Designing a minibinder against a Meiothermus DUF3106 protein

The target is a DUF3106 domain-containing protein from Meiothermus, and the sequence used here may be just one domain of it. Its binding site spans several helices and loops, with a mixture of hydrophobic, polar and charged side chains.

Target sequence: MKRTVAFWTLLALGLALAQGGPPNLSPETRQRFEAYRPVFELVATIGLMEELDKQRDLSLTKAQAQRLLPILRDLQNRPDLKPAEAAKALSTIEDSILTPAQLKWMDETLLKRREEARQRQGQNPQAGSPQAPGGRGGLFQAIAQGRPYNPFREQPRAAESLKNLITLLSKR

Starting minibinder, 67 residues in three helices: SKRRRRRERKKIIKEMRKFVEKLREFGEDNNADILEDGIEDFNDDDDKYFMLLYLFYLFLKKMLKEQ

Predicted structure:
Amino acid sequence: MKRTVAFWTLLALGLALAQGGPPNLSPETRQRFEAYRPVFELVATIGLMEELDKQRDLSLTKAQAQRLLPILRDLQNRPDLKPAEAAKALSTIEDSILTPAQLKWMDETLLKRREEARQRQGQNPQAGSPQAPGGRGGLFQAIAQGRPYNPFREQPRAAESLKNLITLLSKR
Amino acid sequence: SKRRRRRERKKIIKEMRKFVEKLREFGEDNNADILEDGIEDFNDDDDKYFMLLYLFYLFLKKMLKEQ
Repeated sequence: MKRTVAFWTLLALGLALAQGGPPNLSPETRQRFEAYRPVFELVATIGLMEELDKQRDLSLTKAQAQRLLPILRDLQNRPDLKPAEAAKALSTIEDSILTPAQLKWMDETLLKRREEARQRQGQNPQAGSPQAPGGRGGLFQAIAQGRPYNPFREQPRAAESLKNLITLLSKR
Repeated sequence: SKRRRRRERKKIIKEMRKFVEKLREFGEDNNADILEDGIEDFNDDDDKYFMLLYLFYLFLKKMLKEQ
């Protein structure tokens, strides 16, 4: 099974916007937003891989780590990240490195996490002050300008998740 | 009008801030950080920026099945 029809790959975002979106949204702005969606998805995927590795039966193997580390180190070290480069990295991870069982776990975990968070409303305290992100005017300014944007350099939480995953995999 | 558009955007921004808190409650901290940063960097004179921010907000609302 290819990438699942989970919310990350849901093409209905364009359909939902056509049905209930703002009436004056230009096709060019919509297309640009969709081109950058792999950047959001890559951040989420890296965070989930950190949790995946804690699963007893689904931990990333030494062989998977050897294939992942060059990709992850490249993401960490590049000054920016084109949307197509994010899409390629995401496709390589999901289509060539992770197993179907690992991908299934990631999809199910996203759904479970959302259901649990809804039931625990008010129990998850404020996670962070917005103390350091966005030296270049943030992601949406980059999208508006059509310029590359690397969340693993510009967003402290994403940078930390990537660093932790690299450390974990380097010990394999 | 410009004044009406500005009032409508202020209302939407206020709703987005409330939604950032919902995202954190749902464990969507990365998405919450992205949305919050977008709100903080928003300039009233940048229509394209606002529409991209609004698209992201609608995407996240649909993801959580919020209206």

Both the structures and the binding effects are model predictions, so experiments might show something different. Each variant is compared with the parent sequence, meaning the best design so far. Target residues are always labelled as such, and all others belong to the binder.

Problem: What does D33E+L52V+L53F do to the starting design?

Solution: It is predicted to impair binding. In the parent sequence, D33 on helix 2 forms a salt bridge with target R157. On helix 3, L52 nestles among target T29, F33, I143 and A144, and L53 meets target F140. Reshaping the leucines may spoil that fit, but the variant cannot be placed reliably on the target, leaving the cause uncertain. The edits are dropped.

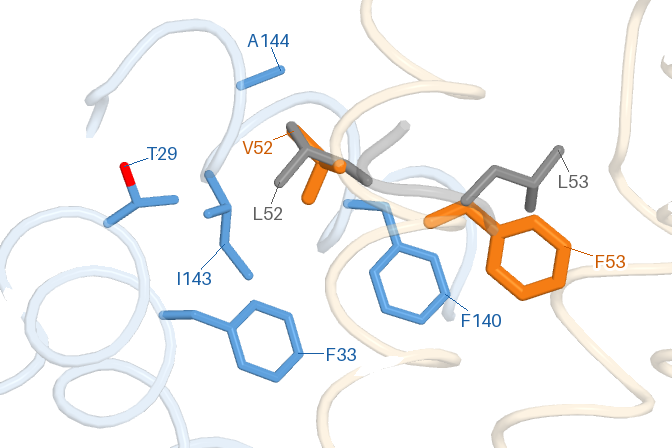
L52V+L53F near target F33, F140 and I143, with old side chains gray, new ones orange and target residues blue. Dashes in these pictures mark polar contacts in a single prediction; the text follows the consensus of the predictions, so the two can differ.

Problem: How does E28F+M51E fare?

Solution: The modelled interaction gets much stronger. Loop residue E28 only grazes target R114, whereas F28 rests against target R113. On helix 3, E51 gives up methionine's contact with target P22, keeps target L25 and adds a hydrogen bond to target T29. Aromatic rings sit well against arginine, and carboxylates pair well with hydroxyls, so either edit could contribute. This becomes the parent sequence.

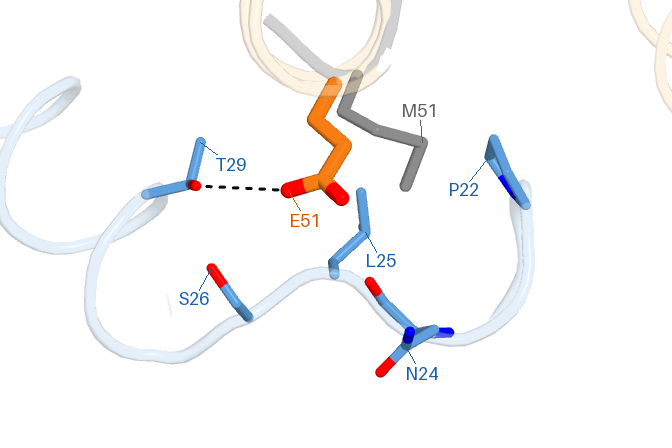
M51E with target P22, L25 and T29.

Problem: What follows from K22L+D41L+Y49L?

Solution: The variant is expected to reduce affinity sharply and is discarded. L22 on helix 1 settles against target A117, R120 and Q121. However, L41 on helix 2 cannot make aspartate's hydrogen bond to the backbone of target G137, and L49 on helix 3 keeps target F140 but loses target Q141. These losses may outweigh the added packing.

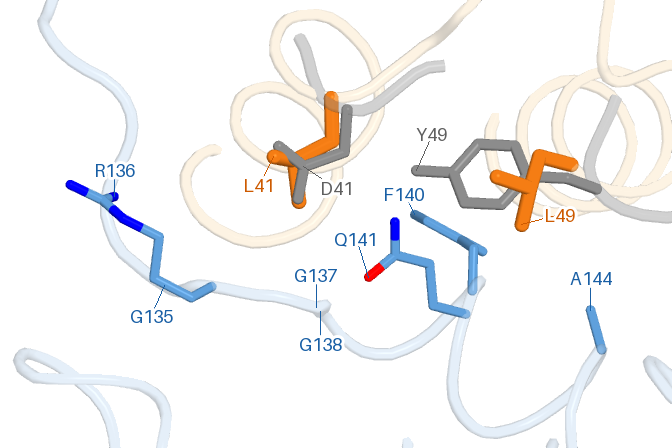
D41L+Y49L with target G137, F140 and Q141.

Problem: What is the effect of N30S+D33Q+K48F?

Solution: This combination is predicted to be damaging. S30 on helix 2 leaves target V43 and hydrogen-bonds to the backbone of target R157 and A158. F48 on helix 3 removes a positive charge beside target R32. Q33, though, loses the salt bridge to target R157, which may cost more than those changes return. The parent sequence stays.

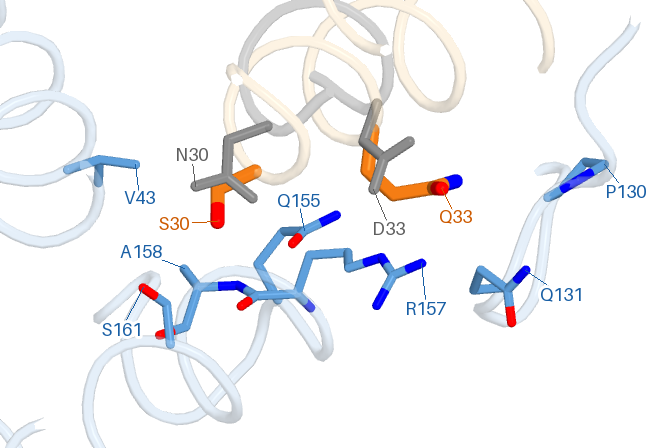
N30S+D33Q with target V43, Q155, R157 and A158.

Problem: What happens with D29L alone?

Solution: It is predicted to improve binding and is kept. Early in helix 2, D29 forms a salt bridge with target R157. Leucine gives that up while still lying against the same arginine. Perhaps a nonpolar group suits the arginine's hydrocarbon stem, or costs less to remove from water. A salt bridge is not automatically the best use of a position.

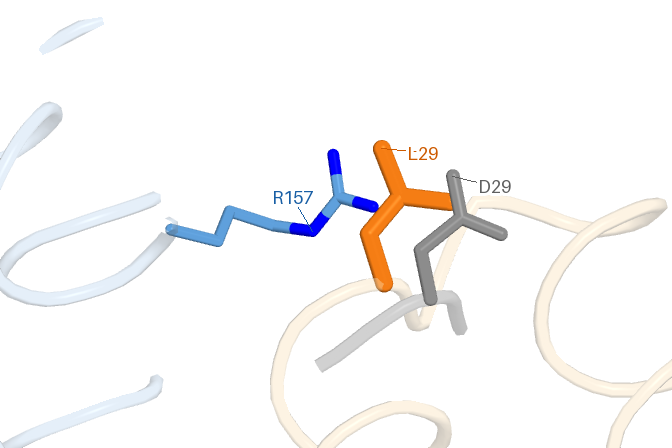
D29L beside target R157.

Problem: How does R17K+L53G+F59W compare with the parent sequence?

Solution: The modelled interaction gets much weaker, and the edits are dropped. G53 nearly loses touch with target F140, and glycine also tends to destabilize helices. Further along helix 3, W59 retains target F33 and F40 but loses target R37. Position 17 on helix 1 has no lasting contact either way, so the helix 3 edits are the likelier causes.

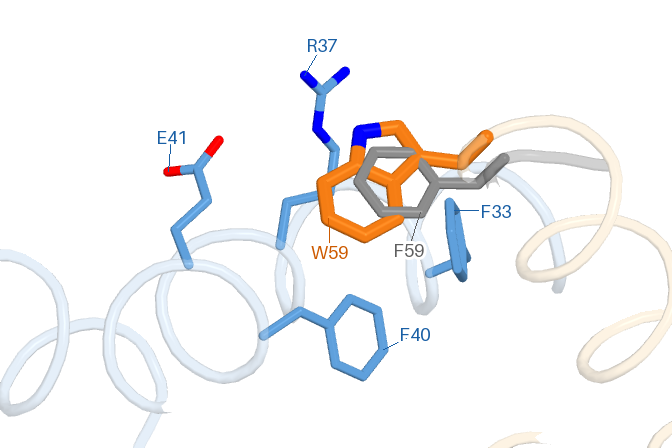
F59W with target F33, R37, F40 and E41.

Problem: Where does E21S+E40V+L52K lead?

Solution: It is predicted to be highly damaging and is set aside. In the parent sequence, E21 on helix 1 just brushes target P125, and E40 on helix 2 has no stable partner. L52 sits against target F33, I143 and A144, where a charged lysine would plausibly be costly. That remains an inference, since the variant has no dependable bound structure.

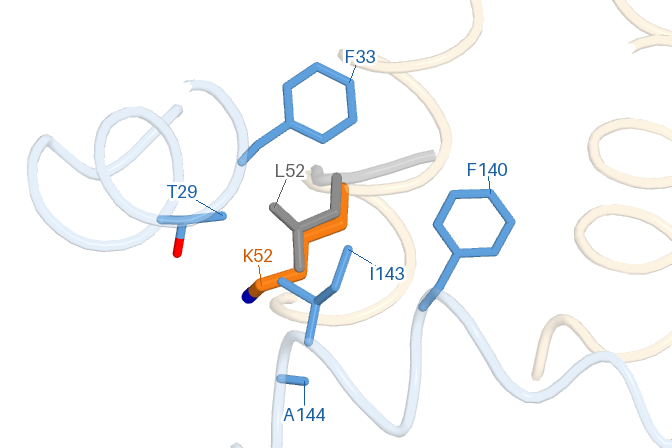
L52K with target T29, F33, I143 and A144.

Problem: What comes of D33E+L55A?

Solution: The pair is expected to reduce affinity greatly. E33 reaches target P133 and P156, but trades the salt bridge with target R157 for a backbone hydrogen bond. On helix 3, the small A55 keeps target L25 and F33 while losing target T29 and R30. Lost charge pairing and thinner packing could both matter. Neither edit is kept.

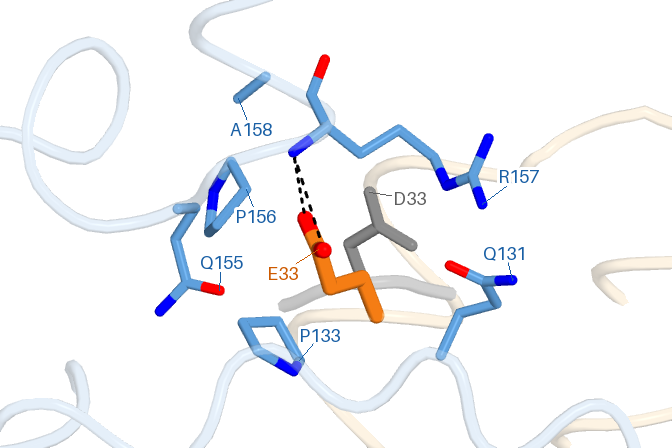
D33E with target P133, P156 and R157.

Problem: How does the design respond to D41N+F59Y?

Solution: These edits are predicted to be advantageous, and both carry forward. N41 still hydrogen-bonds to the target backbone, now at target G135 instead of G137. Y59 preserves the ring's contacts with target F33, R37 and F40 and adds target L13. Unlike the earlier L41 and W59, both retain the kind of interaction already present, though their separate contributions are unknown.

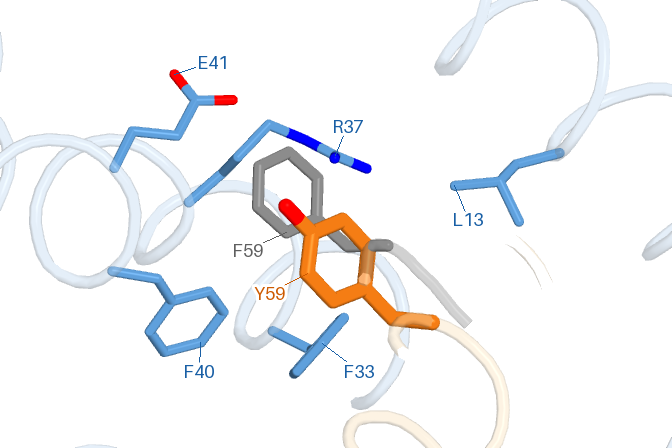
F59Y with target L13, F33, R37 and F40.

Problem: What does D37E do?

Solution: It is predicted to be tolerated, with no clear change. D37 on helix 2 hydrogen-bonds to the backbone of target G135. The longer glutamate bonds instead to target Q155 and the backbone of target L139, apparently an even exchange. The parent sequence keeps D37.

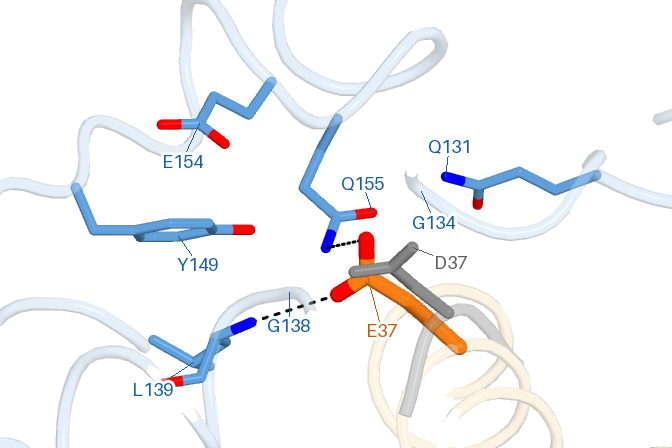
D37E with target L139, Y149 and Q155.

Problem: What about D33E+Y54K?

Solution: The modelled interaction gets weaker, so the parent sequence stands. E33 again swaps its salt bridge with target R157 for backbone hydrogen bonding. On helix 3, Y54 leans on target P22, while K54 finds no lasting partner. Either loss could be responsible, as D33E has only appeared alongside other edits.

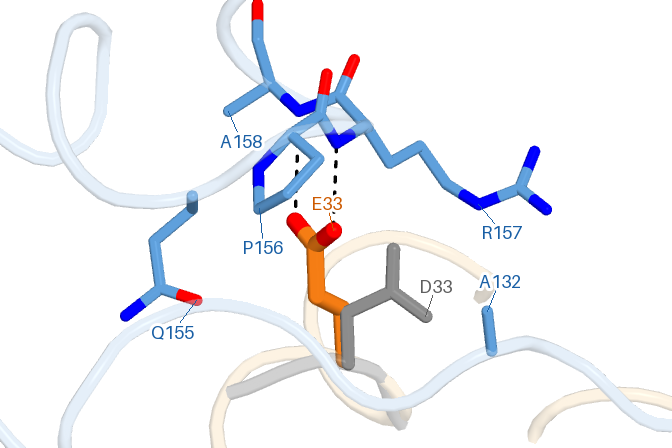
D33E with target Q155, P156, R157 and A158.

Problem: How does E40D affect the design?

Solution: Predicted binding stays about the same. The edit shortens a helix 2 side chain while preserving its charge, and neither version engages the target consistently, which probably explains the indifference. It is not adopted.

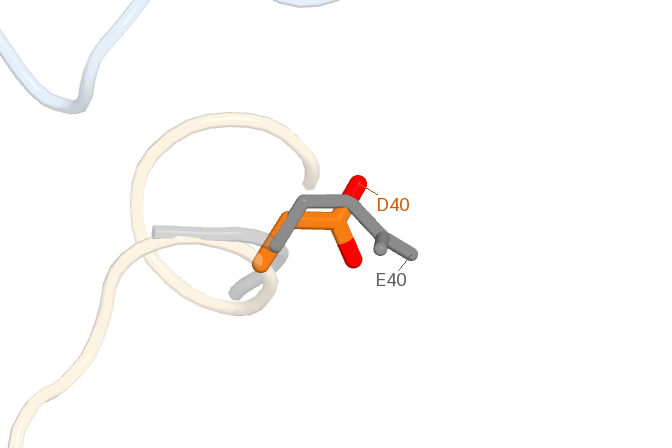
E40D, with no target residue near enough to draw.

Problem: What results from E25K+I34M+Y49A?

Solution: This variant is expected to enhance affinity and becomes the parent sequence. On helix 1, K25 replaces glancing contacts with a hydrogen bond to target Q123. On helix 2, the flexible M34 keeps target L139, leaves target F140 and reaches target F40 and Q155. A49 loses target G137 but still touches target F140 and Q141, suggesting that a large ring is unnecessary there. No edit can take sole credit.

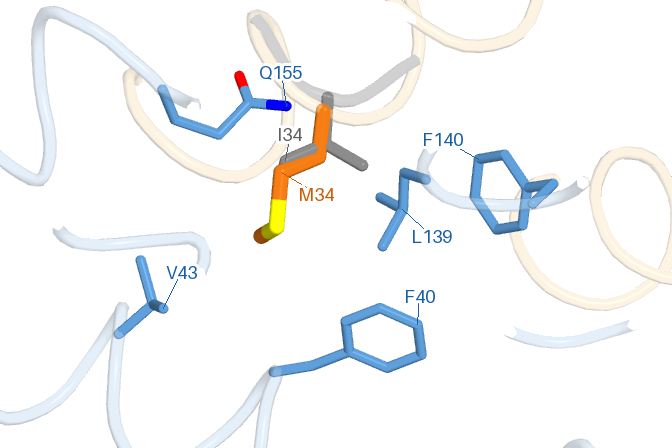
I34M with target F40, L139, F140 and Q155.

Problem: How does E21D+E36D+E66K turn out?

Solution: It is predicted to be neutral and is not retained. D21 loses faint contacts around target P125, and D36 on helix 2 no longer reaches target Q131. K66, near the binder's end, goes from no regular contact to skimming target R114. These peripheral contacts seem to carry little weight.

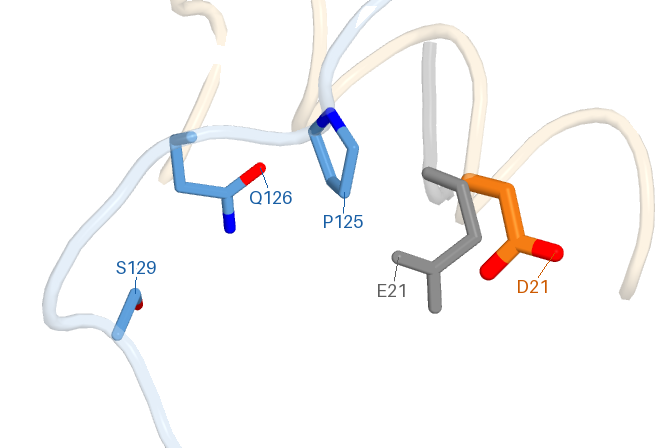
E21D with target P125, Q126 and S129.

Problem: What does N30Y do by itself?

Solution: Expected affinity is essentially unchanged. Tyrosine keeps target V43 and R157 and extends across target G47, A158 and S161. It hydrogen-bonds to target S161 in place of asparagine's bond to the backbone of target A158. The contacts do not explain why this broader footprint brings no gain. The parent sequence keeps N30.

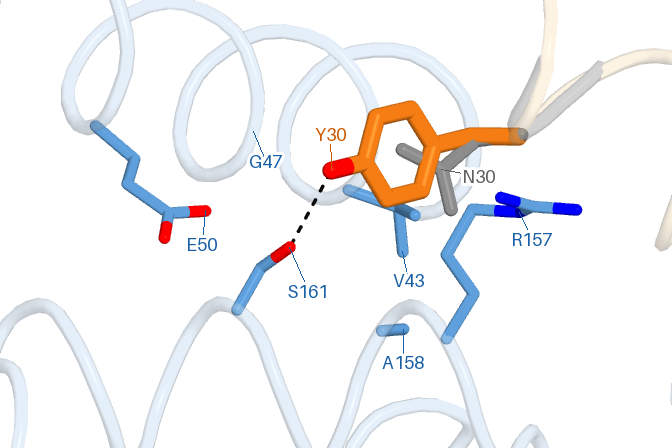
N30Y with target V43, G47, A158 and S161.

Problem: What happens with N30Y+I39V+D44P?

Solution: Together they are predicted to improve binding, and all are kept. Y30 sits much as it does in the previous variant, also touching target A44. Neither position 39 on helix 2 nor position 44 in the following loop holds a target contact before or after. Since N30Y alone is neutral, the gain appears to need at least one of those edits. Proline might stiffen the loop, or valine might adjust helix packing.

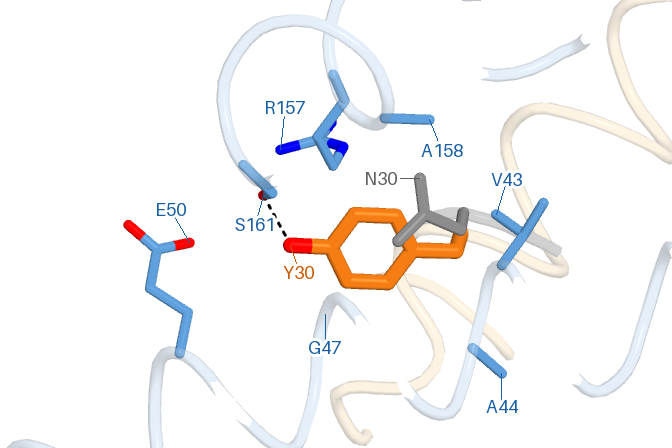
N30Y with target V43, A44, G47 and S161.

Problem: What is the outcome of E21K+M34I+Q67L?

Solution: The modelled interaction is about as strong as before. K21 loses target P125. I34 keeps target F40 but exchanges target V43 and L139 for target F140. The previously unengaged terminal position, now L67, lies against target L111, R114, E115 and R118. Gains and losses may cancel, and the edits are left out.

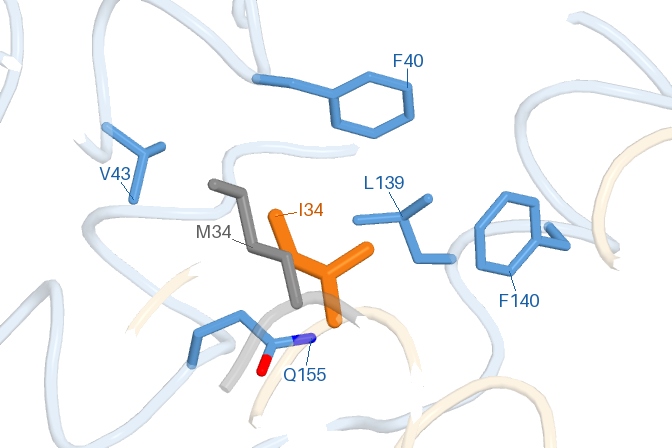
M34I with target F40, V43, L139 and F140.

The best design overall is therefore the variant that introduces N30Y+I39V+D44P. It carries E25K+E28F+D29L+N30Y+I34M+I39V+D41N+D44P+Y49A+M51E+F59Y, has a confidently modelled interface and is predicted to bind far better than the start.

Final sequence: SKRRRRRERKKIIKEMRKFVEKLRKFGFLYNADMLEDGVENFNPDDDKAFELLYLFYLYLKKMLKEQ

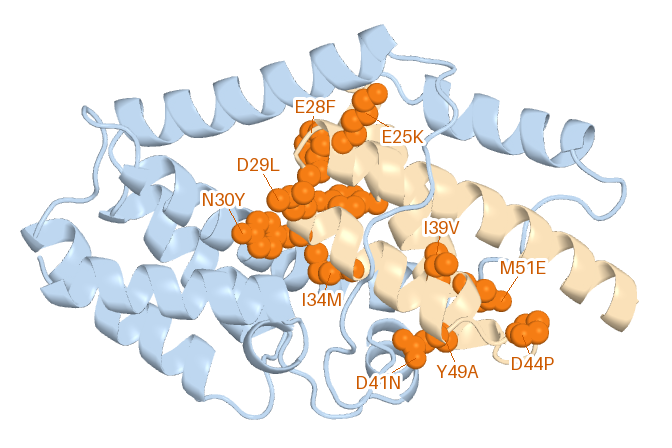
The final complex, with the target pale blue, the binder pale orange and side chains that differ from the start as orange spheres.

So what does this target want? The predictions favor a hydrophobic face on helix 3. L52, L53, L55 and F56 cover a patch built from target L25, F33, F40, F140 and I143, flanked by the rings of Y54 and Y59. Helix 2 adds a nonpolar side chain at position 34, while position 49 can be small. Around this core, the favored design uses hydrogen bonds: E51 to target T29, Y59 to target E41, and D37 and N41 to the target stretch around L139 and Q141.

Near the target's arginines, the predictions favor a mixture of chemistries. An aromatic F28 lies against target R113 and R114, while target R157 is met by leucine at position 29 and a short, negative aspartate at 33. Only D29L shows its benefit in isolation, so the other preferences rest on combinations, including V39 and P44 away from the interface.

The predictions disfavor variants that shrink or charge L52, strip down L53 or L55, replace Y54 with lysine, put leucine at position 41 or give up the D33 salt bridge. They favor keeping the hydrophobic core intact over simply collecting more contacts at its edge.